# Side-chain recognition between a nanobody and a DUF1805 protein

The target is a DUF1805 domain-containing protein from Desulfurococcaceae.

Target sequence: MESSELVRVKKIVVGGKTLTGIEVSLPNSPPAVILIGEKGFAMCGLLDIQAAERLGVAAVKVSGVRSVEDMLGKEISDATVKAREQGLLKGVKLVEVVDKL

Starting nanobody, numbered sequentially: EVQLVESGGGLVQPGGSLRLSCAASGFTFSDYYMSWVRQAPGKGLEWIGEIFTNGVTIYNPSLKSLVTISRDNSKNTLYLQMNSLRAEDTATYYCTANSEIYIYSPEALKYWGQGTTVTVSS

Folding the sequences together gives this model.
Amino acid sequence: MESSELVRVKKIVVGGKTLTGIEVSLPNSPPAVILIGEKGFAMCGLLDIQAAERLGVAAVKVSGVRSVEDMLGKEISDATVKAREQGLLKGVKLVEVVDKL
Amino acid sequence: EVQLVESGGGLVQPGGSLRLSCAASGFTFSDYYMSWVRQAPGKGLEWIGEIFTNGVTIYNPSLKSLVTISRDNSKNTLYLQMNSLRAEDTATYYCTANSEIYIYSPEALKYWGQGTTVTVSS
């Protein structure tokens, strides 16, 4: 009756655009969570935003998340320069600016 | 089979309040994202907001101060509380259910109730 799925892919439709959420199950940890847009992405606290900054990509971090839904409901805790130029600002709830990814 | 039945509509005076309910059956309610959408006479669909499976809500910014969406998973029921109603809030109000997240996308919503009509008039 049960199944184990290490990778979960979730579709998010925003104003006619489709974004992709990915959750990866990890041992003894909340899942790794990523939300992928057309221009950038949001990462959970397990990923390295300084690496994204060095690559010059638009990325934001949302800490303390256990799912894509959780990530959407929480505030951006950090953002690369490219992300801030797109309007993805620290302190803003991700779902309110998710169309800018 | 997915069934959504809205109730609580009616005539209300400007400045009044109204709470709409949507009774859901035919699916595991707690696994579904639920939305409210309205359509004023002769107008297109207007997305009101969505409540996620974990209780996170998002609202149409133009309506954010007037509405509150909630859900009670133990009763398989979605709610829309509306306050400070105006004549332009006269519309048919629809409950929707989806297994995916839909934000600002009323035309893409797949499962709909029959609607309940709210008339705001003196």
């Amino acid at each position: 009756m049960e199944s184990s799925e290490l990778v979960r892919v979730k579709k998010i439709v925003v104003g006619g655009k489709t974004l992709t959420g990915i959750e990866v199950s990890l041992p003894n940890s909340p899942p790794a969570v990523i939300l992928i847009g057309e221009k950038g992405f949001a990462m959970c606290g397990l990923l390295d935003i300084q690496a994204a900054e060095r690559l010059g990509v638009a990325a934001v971090k949302v800490s303390g998340v256990r799912s894509v839904e959780d990530m959407l409901g929480k505030e951006i805790s950090d953002a690369t320069v490219k992300a801030r130029e797109q309007g993805l600002l620290k302190g803003v709830k991700l779902v309110e600016v998710v169309d800018k990814l | 089979e997915v069934q959504l039945v809205e109730s609580g509509g009616g005539l209300v005076q400007p400045g009044g309040s109204l709470r709409l309910s949507c009774a859901a059956s035919g699916f595991t309610f707690s696994d579904y994202y639920m939305s409210w959408v309205r359509q004023a006479p002769g107008k297109g669909l207007e997305w009101i907001g969505e409540i996620f499976t974990n209780g996170v809500t998002i609202y149409n910014p133009s309506l954010k101060s007037l509405v509150t969406i909630s859900r009670d998973n133990s009763k398989n029921t979605l709610y829309l509380q509306m306050n400070s109603l105006r004549a332009e809030d006269t519309a048919t109000y629809y409950c929707t259910a989806n297994s995916e997240i839909y934000i600002y996308s009323p035309e893409a919503l797949k499962y709909w109730g029959q609607g309940t009509t709210v008339t705001v008039s003196s």

All structures and outcomes here are predictions, and none of these binders has been made or assayed.

## 1. p.Ile101Glu + p.Tyr104Gln

The mutant p.Ile101Glu + p.Tyr104Gln scores far below the starting design. In the binder's CDR3 loop, Ile101 originally rests against target Ile12 and shares a backbone hydrogen bond with target Val13, while Tyr104 is peripheral. The mutant cannot be placed reliably. A charge beside nonpolar Ile12 is a plausible cause, though neither swap is tested alone.

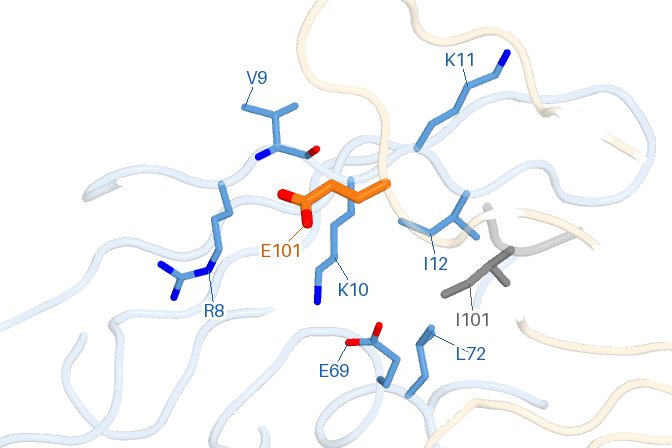
The p.Ile101Glu swap overlaid on the earlier pose near target Ile12, Glu69 and Leu72, with the old side chain gray, the new one orange and target residues blue. In every panel, a dashed line is a polar contact in that particular model; some don't hold up in repeat predictions, and the text doesn't count them.

## 2. p.Phe52Tyr + p.Tyr102Arg

Together, p.Phe52Tyr + p.Tyr102Arg are predicted to weaken binding greatly. Beforehand, Phe52 in CDR2 lies against target Glu69 and Leu72, and Tyr102 in CDR3 covers target Val13. Both swaps bring polarity to largely greasy contacts, which may explain why no convincing complex forms.

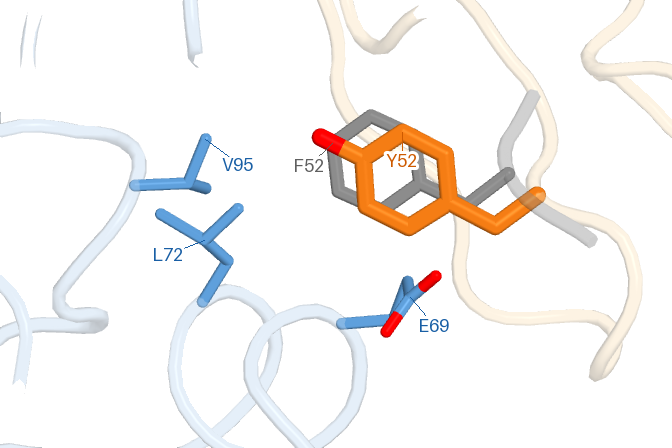
The p.Phe52Tyr swap beside target Glu69, Leu72 and Val95.

## 3. p.Ile103Glu

Alone, p.Ile103Glu is predicted to be severely damaging. Binder Ile103 pairs its backbone with target Val13 and Gly15 and sets its side chain against Val14. Glutamate could make the same backbone bonds, yet the pose becomes uncertain, suggesting that this site resists burying a charge.

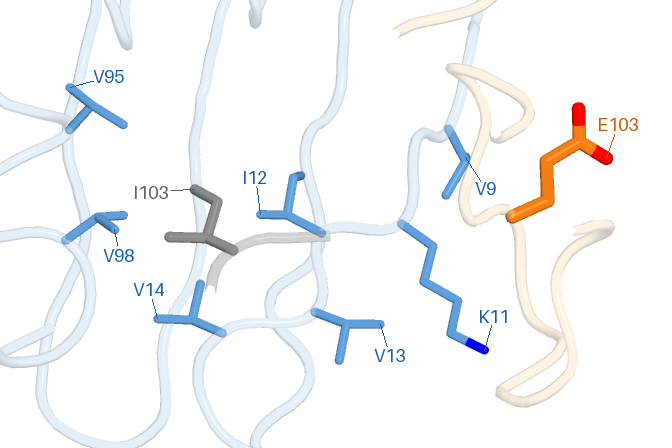
The p.Ile103Glu swap overlaid on the earlier pose, near target Val13, Val14 and Val95.

## 4. p.Ile58Trp + p.Tyr102Asp

With p.Ile58Trp + p.Tyr102Asp, the design scores far below the start. Binder Ile58, in CDR2, and Tyr102 originally meet target Val95 and Val13, respectively. No dependable pose remains, perhaps because the indole is too large or aspartate is a poor partner for valine.

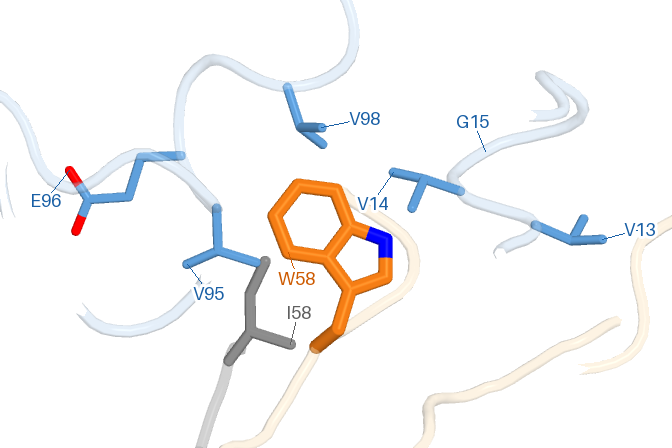
The p.Ile58Trp swap near target Val95, Glu96 and Val98.

## 5. p.Ile58Val + p.Ser99Glu

The pair p.Ile58Val + p.Ser99Glu is predicted to be advantageous, and both swaps enter the running best. Binder Val58 keeps the contact with target Val95 using one carbon fewer, while position 99 in CDR3 has no stable target contact before or after. Elsewhere, binder Ser105 gains a hydrogen bond to the backbone of target Gly16. The loop may settle differently, but neither swap can be credited separately.

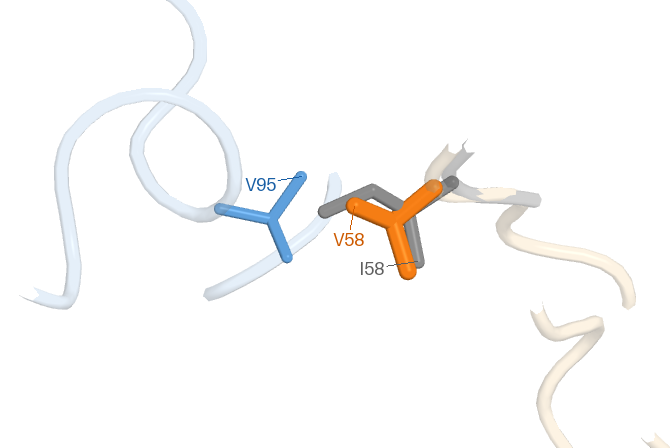
The p.Ile58Val swap beside target Val95.

## 6. p.Val58Phe + p.Ile103Val

Combining p.Val58Phe + p.Ile103Val is predicted to be highly damaging. The binder loses its well-defined placement. Phenylalanine may crowd target Val95, where valine fits, and shortening binder Ile103 may leave a gap beside target Val14.

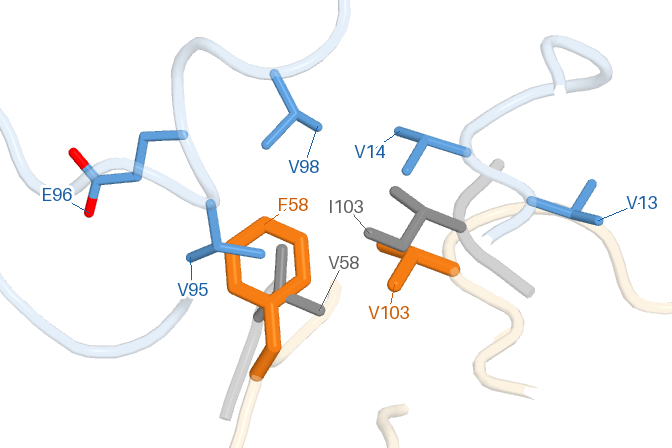
The swaps p.Val58Phe + p.Ile103Val near target Val14 and Val95.

## 7. p.Ile101Leu + p.Ile103Tyr

The mutant p.Ile101Leu + p.Ile103Tyr scores far below the running best. The two binder isoleucines ordinarily fit against Ile12 and Val14 of a target strand, but their replacements yield no credible pose. Since both remain largely hydrophobic, shape probably matters at one or both positions.

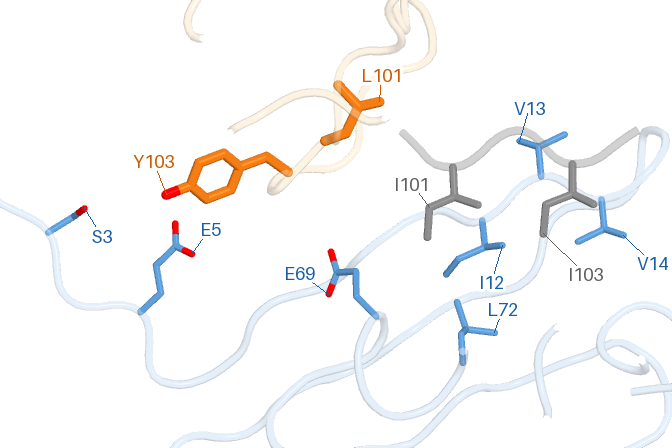
The swaps p.Ile101Leu + p.Ile103Tyr overlaid on the earlier pose, near target Ile12, Val13 and Val14.

## 8. p.Asn54Val + p.Ile101Val

Binding is predicted to weaken with p.Asn54Val + p.Ile101Val. In CDR2, Asn54 leans on target Glu69, which valine only grazes. Binder Val101 retains both the contact with target Ile12 and the backbone bond to Val13. The visible loss is at 54, although the smaller side chain at 101 could contribute.

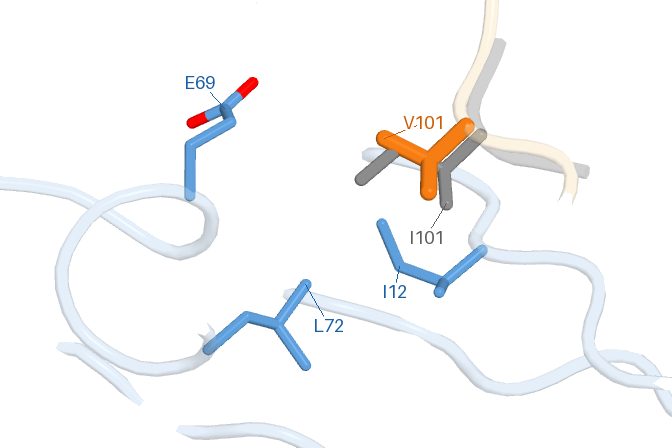
The p.Ile101Val swap among target Ile12, Glu69 and Leu72.

## 9. p.Val58Ile + p.Ser105Asp

A design carrying p.Val58Ile + p.Ser105Asp scores below the running best. The restored isoleucine still meets target Val95, but binder Asp105 loses serine's hydrogen bonds to the backbone of target Gly15 and Gly16. Aspartate's inability to donate a side-chain hydrogen bond may account for part of the decline.

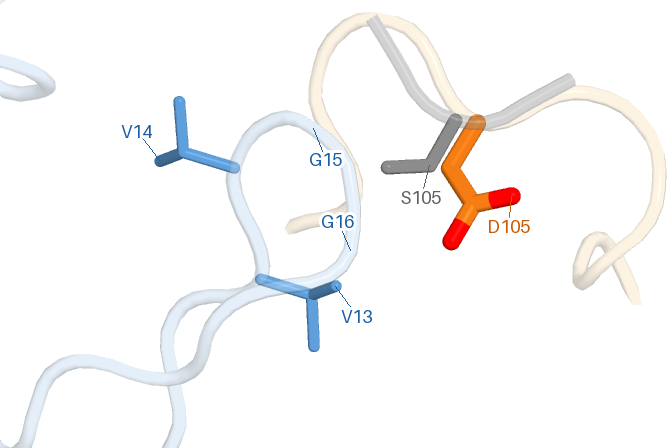
The p.Ser105Asp swap near target Val13, Gly15 and Gly16.

## 10. p.Thr57Gln + p.Ile101Thr

The swaps p.Thr57Gln + p.Ile101Thr are predicted to weaken binding sharply. No trustworthy pose emerges. Thr57 in CDR2 only brushes target Lys93 to begin with, so suspicion falls, without proof, on the hydroxyl that binder Thr101 would bring toward target Ile12.

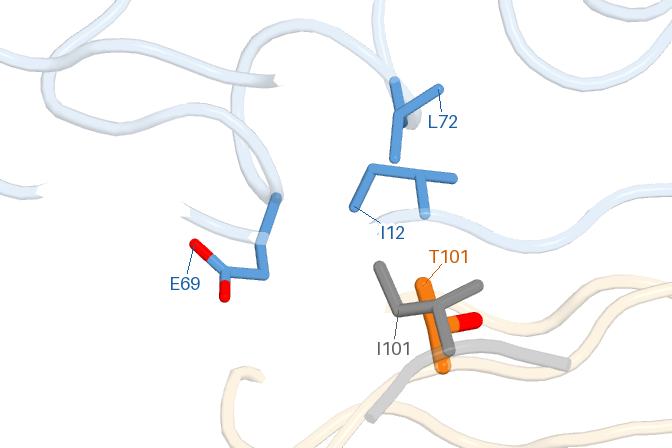
The p.Ile101Thr swap near target Ile12, Glu69 and Leu72.

## 11. p.Tyr102Val

The single swap p.Tyr102Val is predicted to strengthen binding and joins the running best. Both side chains touch target Val13, so the contacts alone do not explain the gain. Valine is β-branched and favors an extended backbone, which may help its neighbors pair with the target strand.

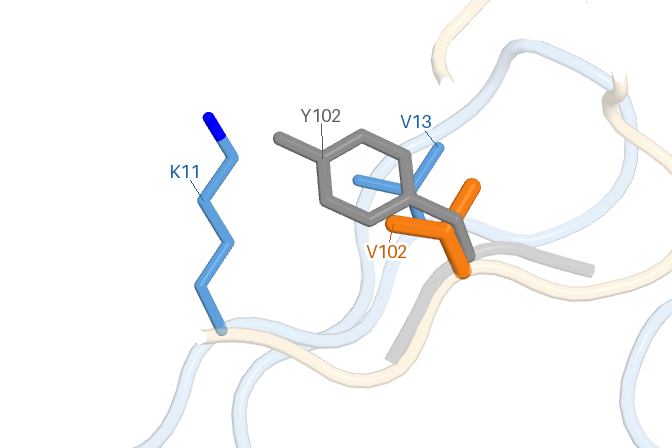
The p.Tyr102Val swap beside target Lys11 and Val13.

## 12. p.Phe52Leu + p.Val102Tyr

The mutant p.Phe52Leu + p.Val102Tyr scores far below the running best. Binder Leu52 still reaches target Glu69 and Leu72, but the nanobody shifts, and its Tyr102 leaves target Val13 to skim Val9. Binder Asn54 gains a hydrogen bond to the Glu69 backbone, while Ser105 loses its bond to target Gly16. Undoing the favorable swap at 102 probably explains some of the drop, and losing the ring at 52 may add to it.

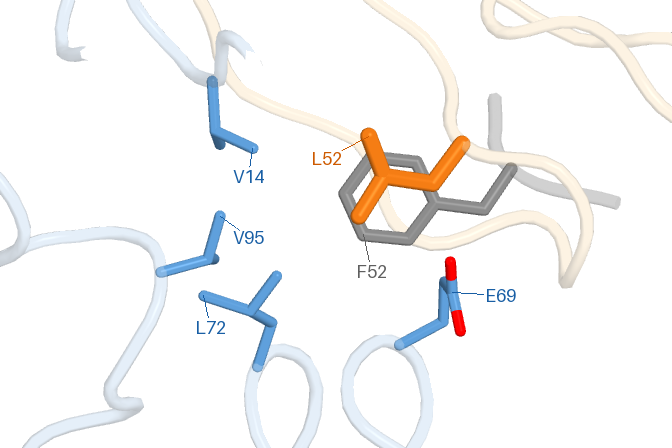
The p.Phe52Leu swap among target Val14, Glu69, Leu72 and Val95.

## 13. p.Val58Tyr + p.Glu107Asp

Introducing p.Val58Tyr + p.Glu107Asp is predicted to be very damaging. Binder Tyr58 extends beyond target Val95 onto Glu96, which loses its salt bridge with Lys64 of the nanobody framework. Position 107 in CDR3 makes no lasting target contact in either form. The ring's extra contact may come at the cost of a more useful charge pair.

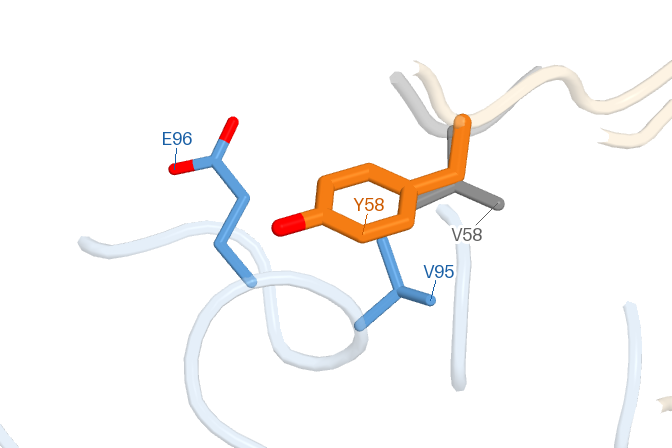
The p.Val58Tyr swap beside target Val95 and Glu96.

## 14. p.Tyr33Arg + p.Ile103Val

With p.Tyr33Arg + p.Ile103Val, predicted binding weakens greatly. Tyr33 in CDR1 normally lies against target Glu69 and hydrogen-bonds to it. Arginine offers a complementary charge, yet the complex is poorly defined. Binder Val103 also appears in mutant 6, so either swap could be responsible.

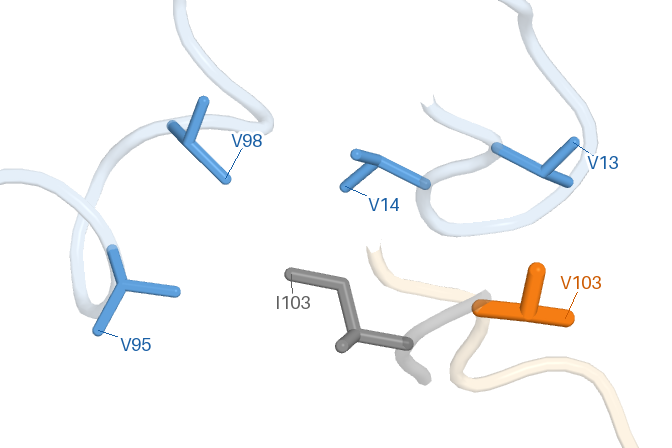
The p.Ile103Val swap overlaid on the earlier pose, near target Val14, Val95 and Val98.

## 15. p.Phe52Tyr + p.Ala108Ile

The combination p.Phe52Tyr + p.Ala108Ile scores far below the running best. Binder Tyr52 keeps phenylalanine's partners, and Ile108 in CDR3 presses on target Val13, which alanine hardly reaches. Binder Asn54, Pro61 and Ile101 gain contacts with target Asp70, Glu96 and Glu69, respectively. However, binder Val56 loses target Gly73 and binder Val102 loses Val13, and the new contacts apparently do not compensate.

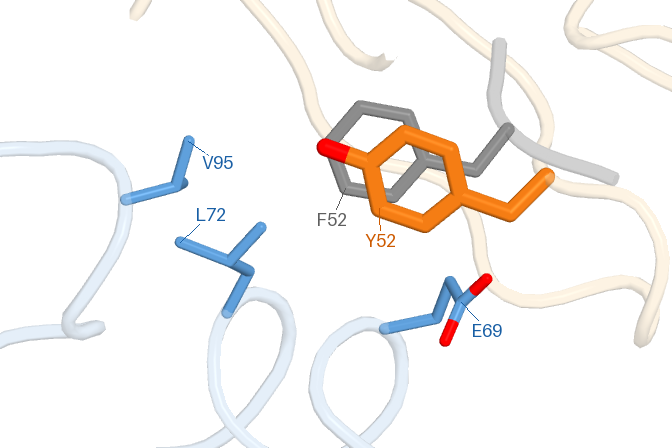
The p.Phe52Tyr swap near target Glu69, Leu72 and Val95.

## 16. p.Phe52Glu + p.Glu107Tyr

Severe damage is predicted for p.Phe52Glu + p.Glu107Tyr. The binder finds no reliable position. Its Glu107 has no steady target contact to lose, whereas Glu52 would replace an aromatic ring with a negative charge beside target Glu69, making repulsion and lost packing likely contributors.

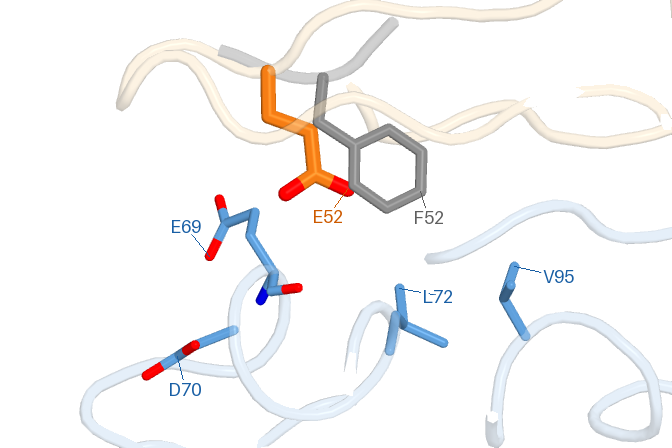
The p.Phe52Glu swap near target Glu69, Asp70 and Leu72.

## 17. p.Val58Trp + p.Ile101Asp

The mutant p.Val58Trp + p.Ile101Asp scores far below the running best. Its placement is uncertain, and two suspected problems recur: a large ring where valine meets target Val95, and a charge where isoleucine meets target Ile12.

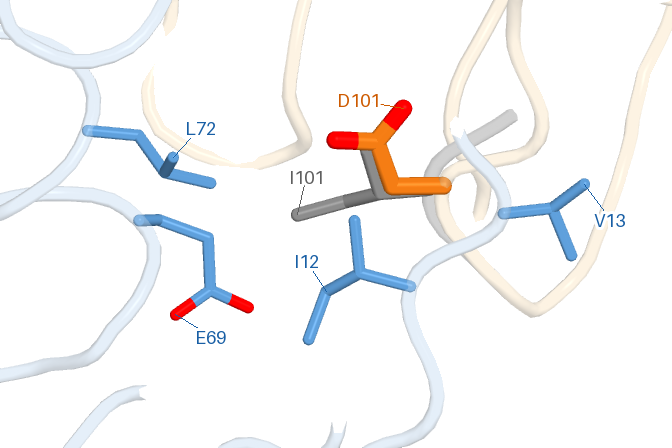
The p.Ile101Asp swap overlaid on the earlier pose, near target Ile12, Glu69 and Leu72.

## 18. p.Val102Lys + p.Ser105Val

Jointly, p.Val102Lys + p.Ser105Val are predicted to weaken binding drastically. No clear binding mode survives. Lysine brings charge to the contact with target Val13, while valine lacks the hydroxyl with which serine bonds to target Gly15 and Gly16. Either change could unsettle CDR3.

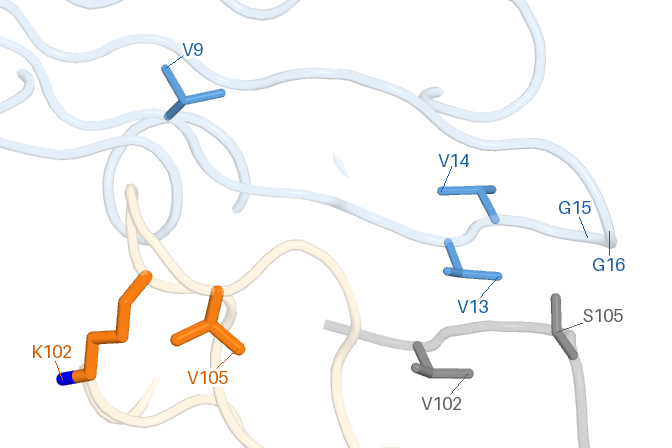
The swaps p.Val102Lys + p.Ser105Val overlaid on the earlier pose, near target Val13, Gly15 and Gly16.

## 19. p.Val102Ile + p.Ser105Asn

The mutant p.Val102Ile + p.Ser105Asn scores above the running best and replaces it. Binder Ile102 stays against target Val13, keeping β-branching while adding a carbon. Binder Asn105 gives up the bond to target Gly16, but still hydrogen-bonds to the Gly15 backbone and now also nestles against that residue. Closer packing at either position could explain the gain.

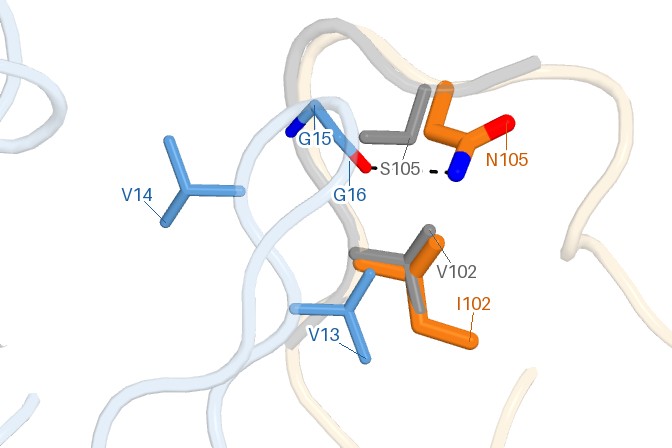
The swaps p.Val102Ile + p.Ser105Asn beside target Val13, Gly15 and Gly16.

## What the target asks of a binder

The overall best is mutant 19, which carries p.Ile58Val + p.Ser99Glu + p.Tyr102Ile + p.Ser105Asn relative to the start. It scores far above that design, with a confidently predicted interface.

Final sequence: EVQLVESGGGLVQPGGSLRLSCAASGFTFSDYYMSWVRQAPGKGLEWIGEIFTNGVTVYNPSLKSLVTISRDNSKNTLYLQMNSLRAEDTATYYCTANEEIIIYNPEALKYWGQGTTVTVSS

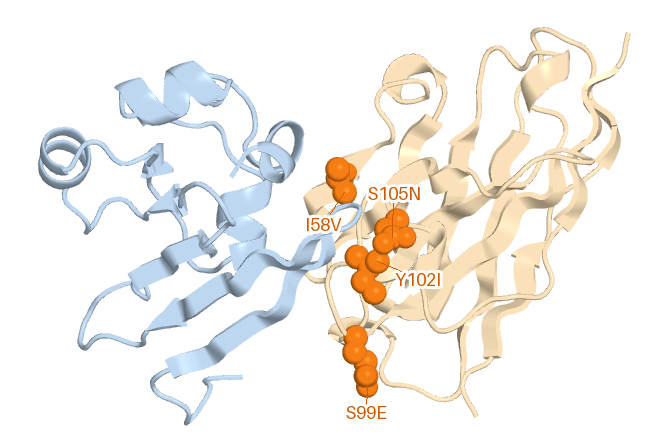
The final complex, with the target pale blue, the binder pale orange and side chains that differ from the start as orange spheres.

The predictions favor a CDR3 that pairs its backbone with target Val13 and Gly15 while covering Ile12, Val13 and Val14 with nonpolar, β-branched side chains. That means isoleucine at binder positions 101 and 103, and isoleucine or valine at 102. At 105 they favor a small hydrogen-bond donor, serine or asparagine, facing the target's glycine loop.

Against the target's helices, the preferred designs keep binder Tyr33, Phe52 and Asn54 around target Glu69, binder Val56 on Gly73, a compact Val58 on Val95, and binder Lys64 paired with Glu96.

The predictions disfavor charges at binder positions 101 to 103, aromatic rings at 58, and even conservative replacements of Phe52, Ile101 or Ile103. Most of these preferences are inferred from paired swaps. Only the cost of glutamate at 103 and the advantage of valine over tyrosine at 102 are seen in isolation.